A binder for this site on a CoA-binding protein from the Terrabacteria group has two kinds of chemistry to satisfy. The surface mixes greasy side chains, which are costly to leave in water, with arginines and exposed loop backbone, which need polar partners when covered.

Target sequence: MSADAVQRKDVLDNAKVIAVVGLSNDPTRASNRIGRYLQQQGYQVVPVNPNLTEVLGEKCYPDLQSIPVAIDLVDVFRRSEAVYDIVKAAQEKGVPVVWTQVGVHCDEESQQLAQDNNMTLIENACIMVEHRNLCK

Starting 64-residue minibinder: QYLDFDGFTDEQFDLFMDIYYEFLMNGIRVSPEWIKFVYDLIKEHKDKEEVINIIFRNFKKFAQ

This is the structural model for those sequences.
């Protein structure tokens, strides 16, 4: 098992509460289907979408800062241009892990911010695929 | 997975993820060549059904 796979497995095994940024309420969208997968695996999913109030039977928050509970991992369904602000919000809320989906990359500023604050960045990977391969 | 979607709108990103999910759930292997091909099609403003149909017509290319 590669060092990346060991890290990803450790993150997934230890996480309990996952905030999903960009979670859609449309059940045909990938973000909704992956959010449902995470619920089915026993994670508490906290939807983050400024346009919604409820998703997958859970209260939906407009941003990370408004979530009233501790978050173990932020799963990002947003374009790469949004990533720095999400990493910064995660840092300010004390979230130890940020995970970006396929095609979403962390720029140098995001990587530096995470390094300076002992955060883990997992980028450009489908969390559902990684969970199926590493935790089942 | 080397490709950054920097030129996508939010709608194009969502479309890519929906297509990616469909192929994963059907057990079809997704390669870097597949990702580039789909990215290029979405940049040409093709919709989900058009992209899927084009990929199936080219399936042999991506299976090798």
């Amino acid at each position: 098992m590669s060092a990346d796979a060991v890290q990803r497995k450790d993150v997934l095994d230890n996480a309990k509460v996952i905030a999903v940024v960009g979670l859609s309420n449309d059940p045909t969208r990938a973000s909704n289907r992956i959010g449902r997968y995470l619920q089915q695996q026993g994670y508490q999913v906290v939807p983050v979408n400024p346009n919604l109030t409820e998703v997958l039977g859970e209260k939906c928050y407009p941003d990370l800062q408004s979530i009233p509970v501790a978050i173990d991992l932020v799963d990002v369904f947003r374009r790469s241009e949004a990533v720095y602000d999400i990493v910064k919000a995660a840092q300010e809320k004390g979230v130890p892990v940020v995970w970006t989906q396929v095609g979403v990359h962390c720029d140098e500023e995001s990587q530096q911010l995470a390094q300076d604050n002992n955060m883990t960045l997992i980028e450009n990977a489908c969390i559902m695929v990684e969970h199926r391969n590493l935790c089942k | 997975q080397y490709l950054d979607f920097d030129g996508f709108t939010d709608e194009q990103f969502d479309l890519f993820m929906d297509i990616y999910y469909e192929f994963l759930m059907n057990g079809i292997r997704v390669s870097p060549e597949w990702i580039k091909f789909v990215y290029d099609l979405i940049k040409e403003h093709k919709d989900k059904e058009e992209v899927i149909n084009i990929i199936f017509r080219n399936f042999k290319k991506f299976a090798q």

All structures here are modelled, and every gain, loss or tie is a computed estimate rather than a measurement. Substitutions are always in the binder, and each step is compared with the reference, the best design so far.

## Step 1: D6N, F13L, D14E

D6N, F13L and D14E together leave predicted affinity about the same. Asn6 removes a negative charge near the target's Glu81. Leu13 loses the phenylalanine's packing on target Phe77 and Arg79 but reaches Gly103, while Glu14 keeps the salt bridge to target Arg29 and adds a hydrogen bond to Ser31. Gains and losses may cancel, and the start remains the reference.

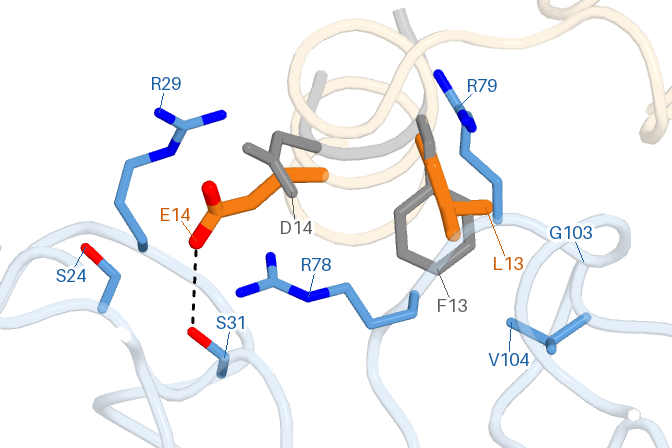
F13L and D14E near target Arg29, Ser31, Arg78 and Val104, with old side chains gray, new ones orange and target residues blue. Each close-up shows one of several predicted models, with close polar atoms joined by dashes; the description keeps to bonds found in a majority of the models.

## Step 2: Q1N, F13P, Y20Q

With Q1N, F13P and Y20Q, predicted affinity decreases. The variant cannot be placed reliably, so only the old contacts offer clues. Binder Phe13 lies against target Phe77, Arg78, Arg79 and Val104, and binder Tyr20 against Val102 and Cys126. Both rings go, and proline may also distort the first helix.

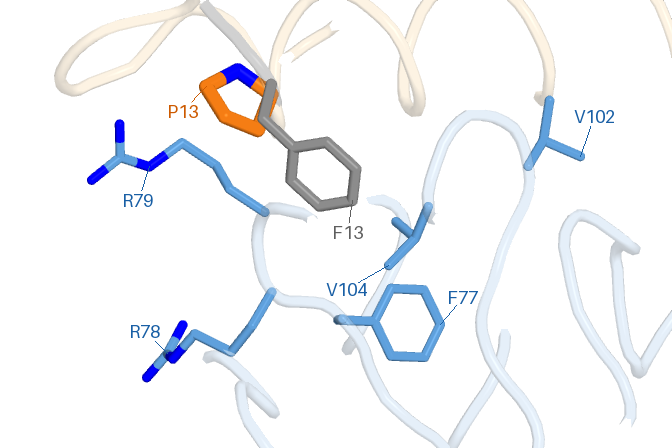
F13P laid onto the earlier pose, beside target Phe77, Arg78, Arg79 and Val104.

## Step 3: F8H, D10G, Y21D

F8H, D10G and Y21D make a poorer predicted binder, with an uncertain pose. Gly10 cannot form the aspartate's salt bridge to target Arg79. Asp21 puts a small charged group where tyrosine covered target Ala30, Arg33, Ile34 and Met128, a largely nonpolar patch. Either could be costly.

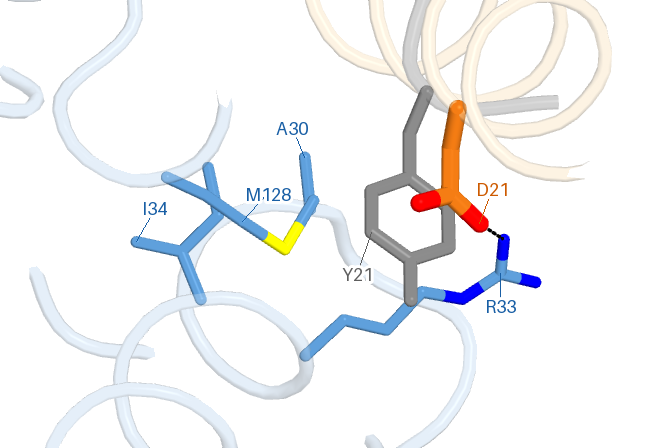
Y21D with target Ala30, Arg33, Ile34 and Met128.

## Step 4: F5N, F8Y, L15A

Predicted binding is essentially unchanged by F5N, F8Y and L15A. Asn5 loses the phenylalanine's packing and backbone hydrogen bond with target Gly103. Tyr8 keeps its backbone bond to target Arg79 and now also rests against it, perhaps compensating. Position 15 only grazes the target either way.

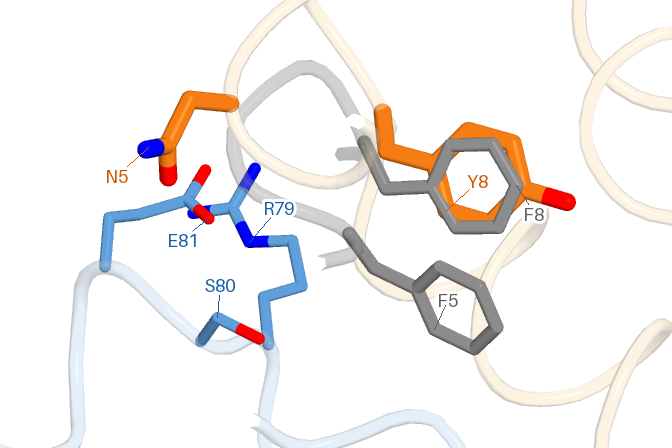
F5N and F8Y near target Arg79, Ser80 and Glu81, with the old binder laid onto the new pose.

## Step 5: D6R, Y20H, R29P

D6R, Y20H and R29P are predicted to strengthen binding greatly. Arg6 lies against target Glu81, replacing an aspartate whose charge opposed it, which is a plausible source of the gain. His20 keeps contact with target Val102 but loses Cys126. Binder position 29 has no steady contact as arginine or proline, so any effect there is probably indirect.

The binder's N-terminal loop also rearranges, with Tyr2 meeting target Ser80 and Asp107. No substitution can be credited alone, and all three enter the new reference.

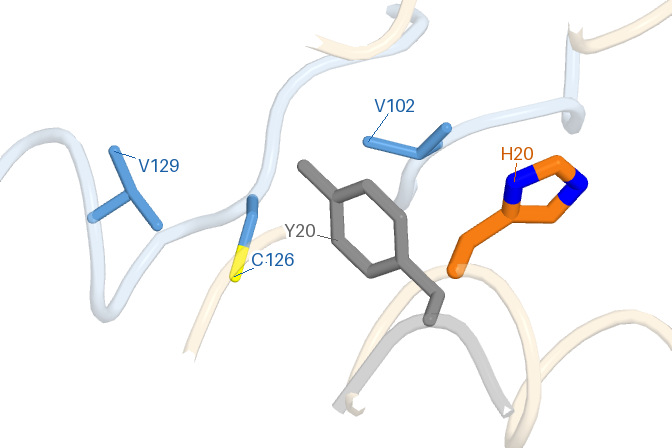
Y20H beside target Val102, Cys126 and Val129.

## Step 6: Y2P, F5L, V38L

Predicted affinity decreases sharply with Y2P, F5L and V38L, and the pose shifts. Pro2 touches target His105 instead of Ser80 and Asp107. Leu5 trades backbone bonds to target Arg79 and Glu81 for a bond and packing with Gly103. Position 38 stays away from the target, and the contacts do not single out a cause.

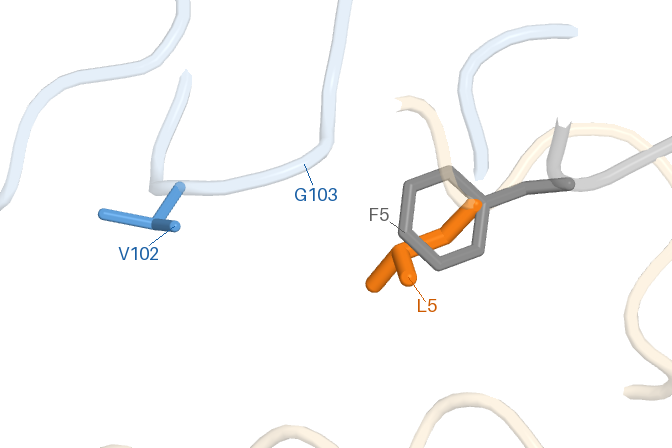
F5L near target Val102 and Gly103, with the old binder laid onto the new pose.

## Step 7: Y2W, Y21S, L24Q

The combination Y2W, Y21S and L24Q is predicted to weaken binding. Trp2 extends its packing to target His105 and Cys106, but Ser21 is too short to cover the patch around target Ile34 and Met128. Gln24 leaves target Cys126 and Val129 for Val102. Lost nonpolar coverage along the helix may outweigh the larger ring in the loop.

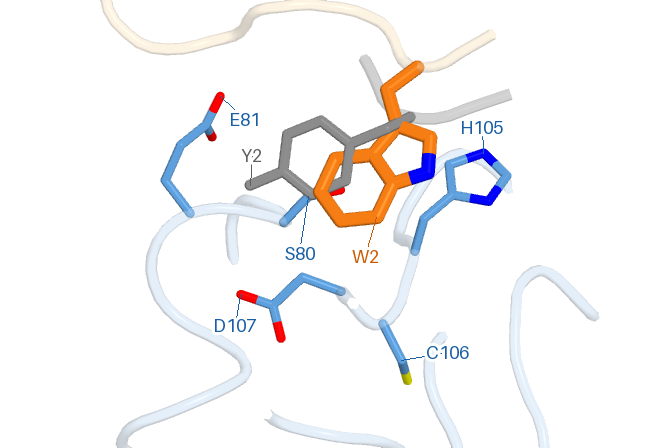
Y2W among target Ser80, His105, Cys106 and Asp107.

## Step 8: F13L, D18F, M25D

F13L, D18F and M25D give a much poorer predicted binder, for which no dependable pose emerges. Phe18 cannot replace the aspartate's salt bridge to target Arg29 or its hydrogen bond to the Ala30 backbone. Asp25 puts charge where methionine touched target Met128. Since F13L was tolerated in step 1, these two are the likelier causes.

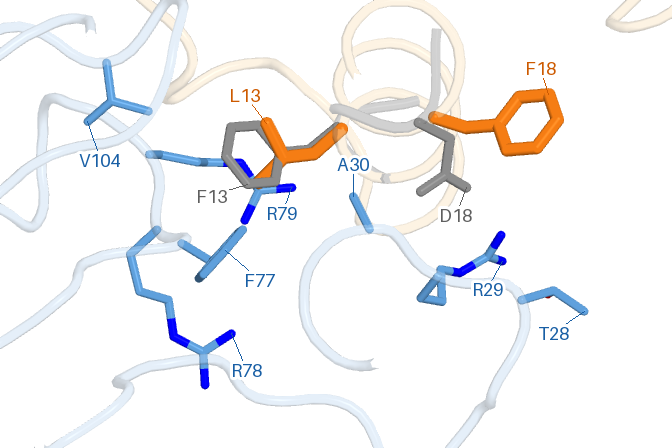
F13L and D18F laid onto the earlier pose, near target Arg29, Ala30, Phe77 and Arg79.

## Step 9: Y2P, M17N, I35L

Y2P, M17N and I35L are predicted to weaken binding substantially. Pro2 makes no lasting contact, and Leu35 loses the isoleucine's contact with target Val102. Asn17 hydrogen-bonds to that valine's backbone but gives up packing on target Phe77 and Gln101. One polar bond apparently does not repay these losses.

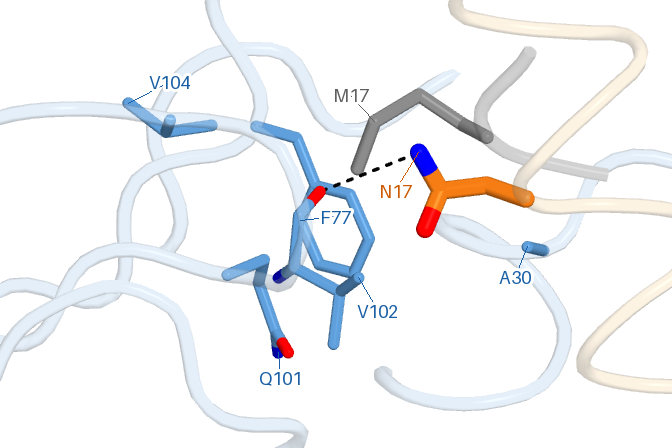
M17N with target Phe77, Gln101 and Val102.

## Step 10: L3F, D18N, I35V

L3F, D18N and I35V decrease predicted affinity. Asn18 keeps the hydrogen bond to the backbone of target Ala30 but, being neutral, loses the salt bridge to Arg29. Val35 draws back from target Val102, while Phe3 gains packing on Gly103 and His105. The result hints that charge matters at position 18, though it is not isolated.

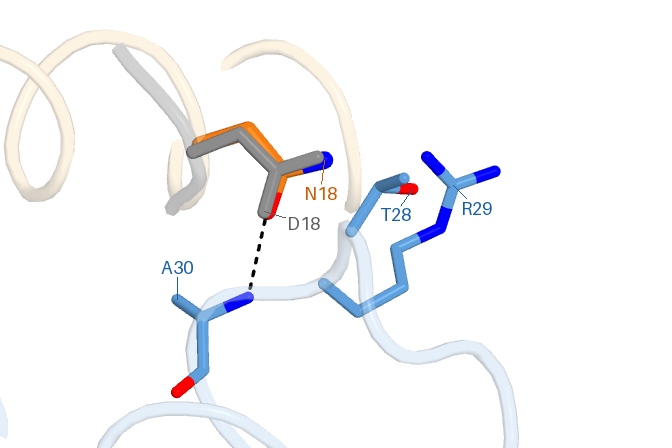
D18N beside target Thr28, Arg29 and Ala30.

## Step 11: D4N, D14E, M17Y

Binding is predicted to be far weaker with D4N, D14E and M17Y, and the binder's placement is unclear. D14E was tolerated in step 1, and Asn4 removes a like charge near target Glu81. Suspicion therefore falls on Tyr17, whose rigid ring may not fit where flexible methionine meets target Phe77 and Gln101.

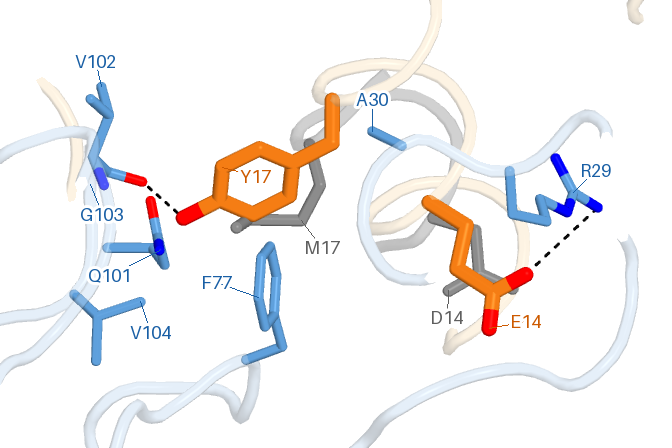
M17Y and D14E with target Arg29, Phe77 and Gln101.

## Step 12: D4Y, F13R, L24E

D4Y, F13R and L24E bring a large decrease in predicted affinity, with no trustworthy pose. Arg13 would put positive charge beside target Arg78 and Arg79, and Glu24 would put a carboxylate where leucine meets target Cys126 and Val129. Both replace nonpolar packing with groups that are expensive to bury.

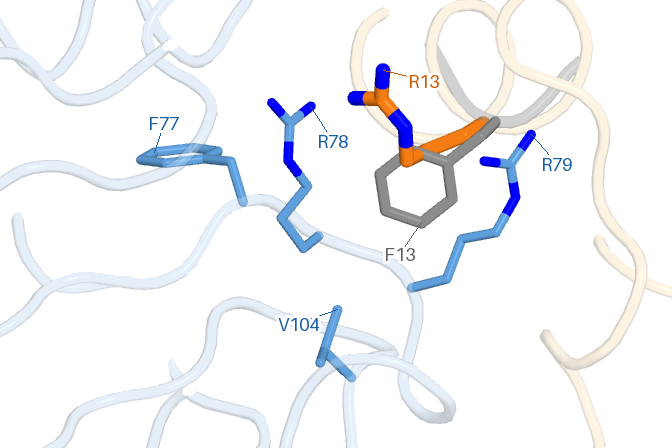
F13R laid onto the earlier pose, facing target Phe77, Arg78, Arg79 and Val104.

## Step 13: T9W, D10G, D14Q

The variant with T9W, D10G and D14Q is a far poorer predicted binder. Its pose is unresolved, but it lacks two acids that formed salt bridges: Asp10 with target Arg79, and Asp14 with target Arg29. Trp9 also adds bulk where the binder's backbone bonds to that same Arg79.

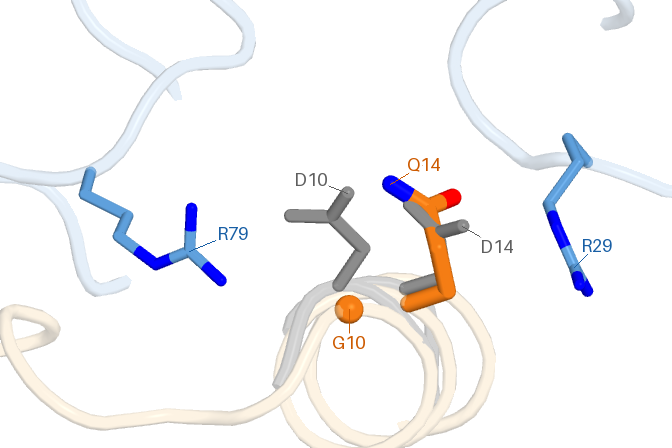
D14Q and D10G laid onto the earlier pose, with target Arg29 and Arg79.

## Step 14: L3N, F16Y, Y21F

L3N, F16Y and Y21F are predicted to weaken binding. Tyr16 adds a hydrogen bond to the backbone of target Gly103, Phe21 retains the tyrosine's packing partners, and Asn3 remains peripheral. These contacts do not explain the decline. Losses elsewhere may contribute, including binder Tyr2 leaving target Asp107 and binder Leu24 leaving Val129.

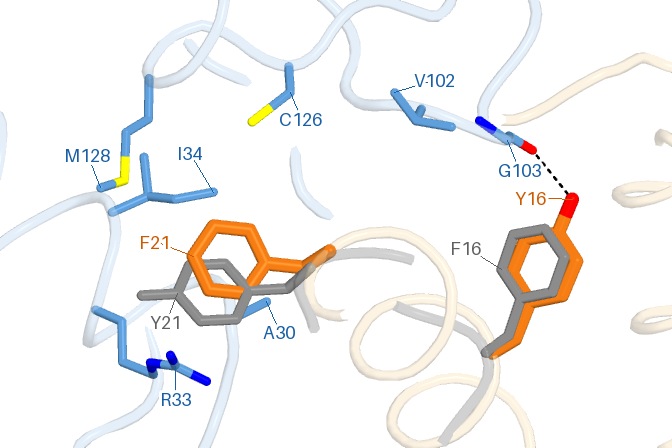
Y21F and F16Y near target Arg33, Ile34, Gly103 and Met128.

## Step 15: L3V, F5L, L24A

With L3V, F5L and L24A, predicted affinity increases. Val3 gains a backbone hydrogen bond to target His105. Leu5 leaves target Arg79 and Glu81 to pair its backbone with Gly103 and pack there, while binder Asp4 regains its bond to Ser80. Ala24 gives up packing on target Cys126 and Val129 but keeps the backbone bond to Arg132.

A better seated loop may explain the gain, although Leu5 made the same contacts in step 6, so context evidently matters. This becomes the reference.

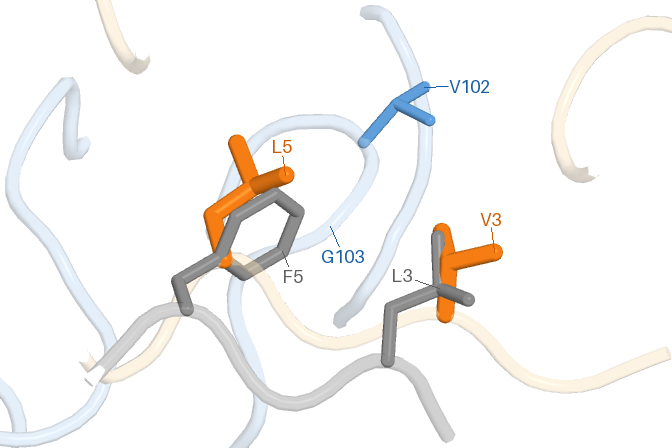
F5L and L3V near target Val102 and Gly103, with the old binder laid onto the new pose.

## Step 16: R6K, Y21F, F62Y

R6K, Y21F and F62Y make no appreciable difference to predicted binding, so the reference stands. Lys6 keeps a positive charge against target Glu81, and Phe21 covers the same patch as tyrosine, suggesting that the hydroxyl is dispensable. Position 62 lies outside the interface.

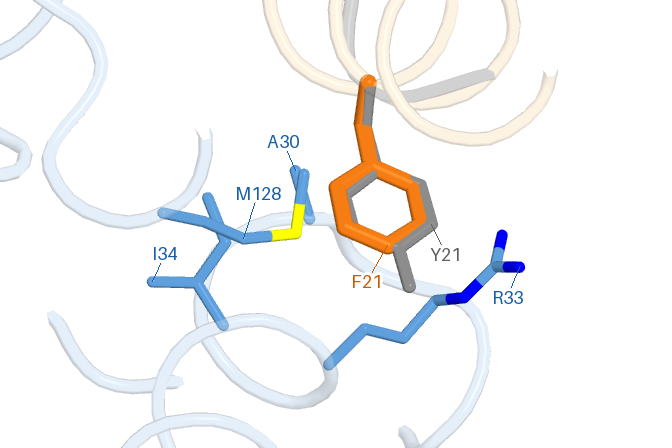
Y21F against target Ala30, Arg33, Ile34 and Met128.

## What the predictions favor

The best design comes from step 15 and carries L3V, F5L, D6R, Y20H, L24A and R29P. It is a much better predicted binder than the start, with a confidently modelled interface.

Final sequence: QYVDLRGFTDEQFDLFMDIHYEFAMNGIPVSPEWIKFVYDLIKEHKDKEEVINIIFRNFKKFAQ

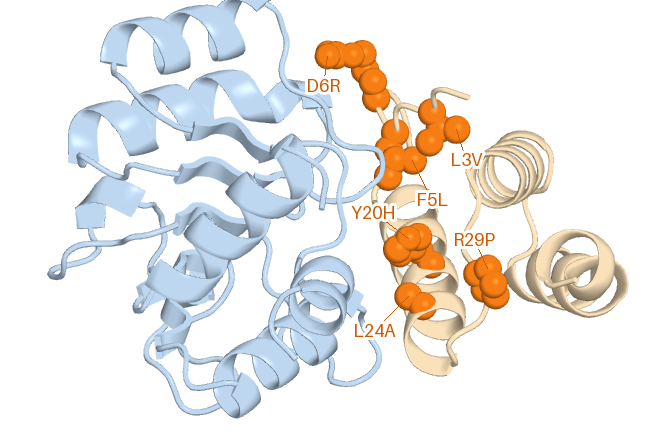
The whole final complex, with the target pale blue, the binder pale orange and side chains that differ from the start as orange spheres.

Because substitutions came in groups, these preferences are inferences. Along the binder's first helix, the predictions favor acids at 10, 14 and 18 facing target Arg79 and Arg29; binder Glu22, never varied, pairs with Arg33. Between them belong nonpolar side chains: phenylalanine or possibly leucine at 13, methionine at 17, and an aromatic ring at 21 over target Ile34 and Met128. Histidine is accommodated at 20, and alanine at 24.

In the N-terminal loop, they favor backbone pairing with target Gly103 and His105, and arginine or lysine at 6 beside target Glu81. Avoid proline at 2 or 13, neutralizing the helix's acids, shrinking the ring at 21, and placing charge on the nonpolar contacts at 13, 21, 24 or 25.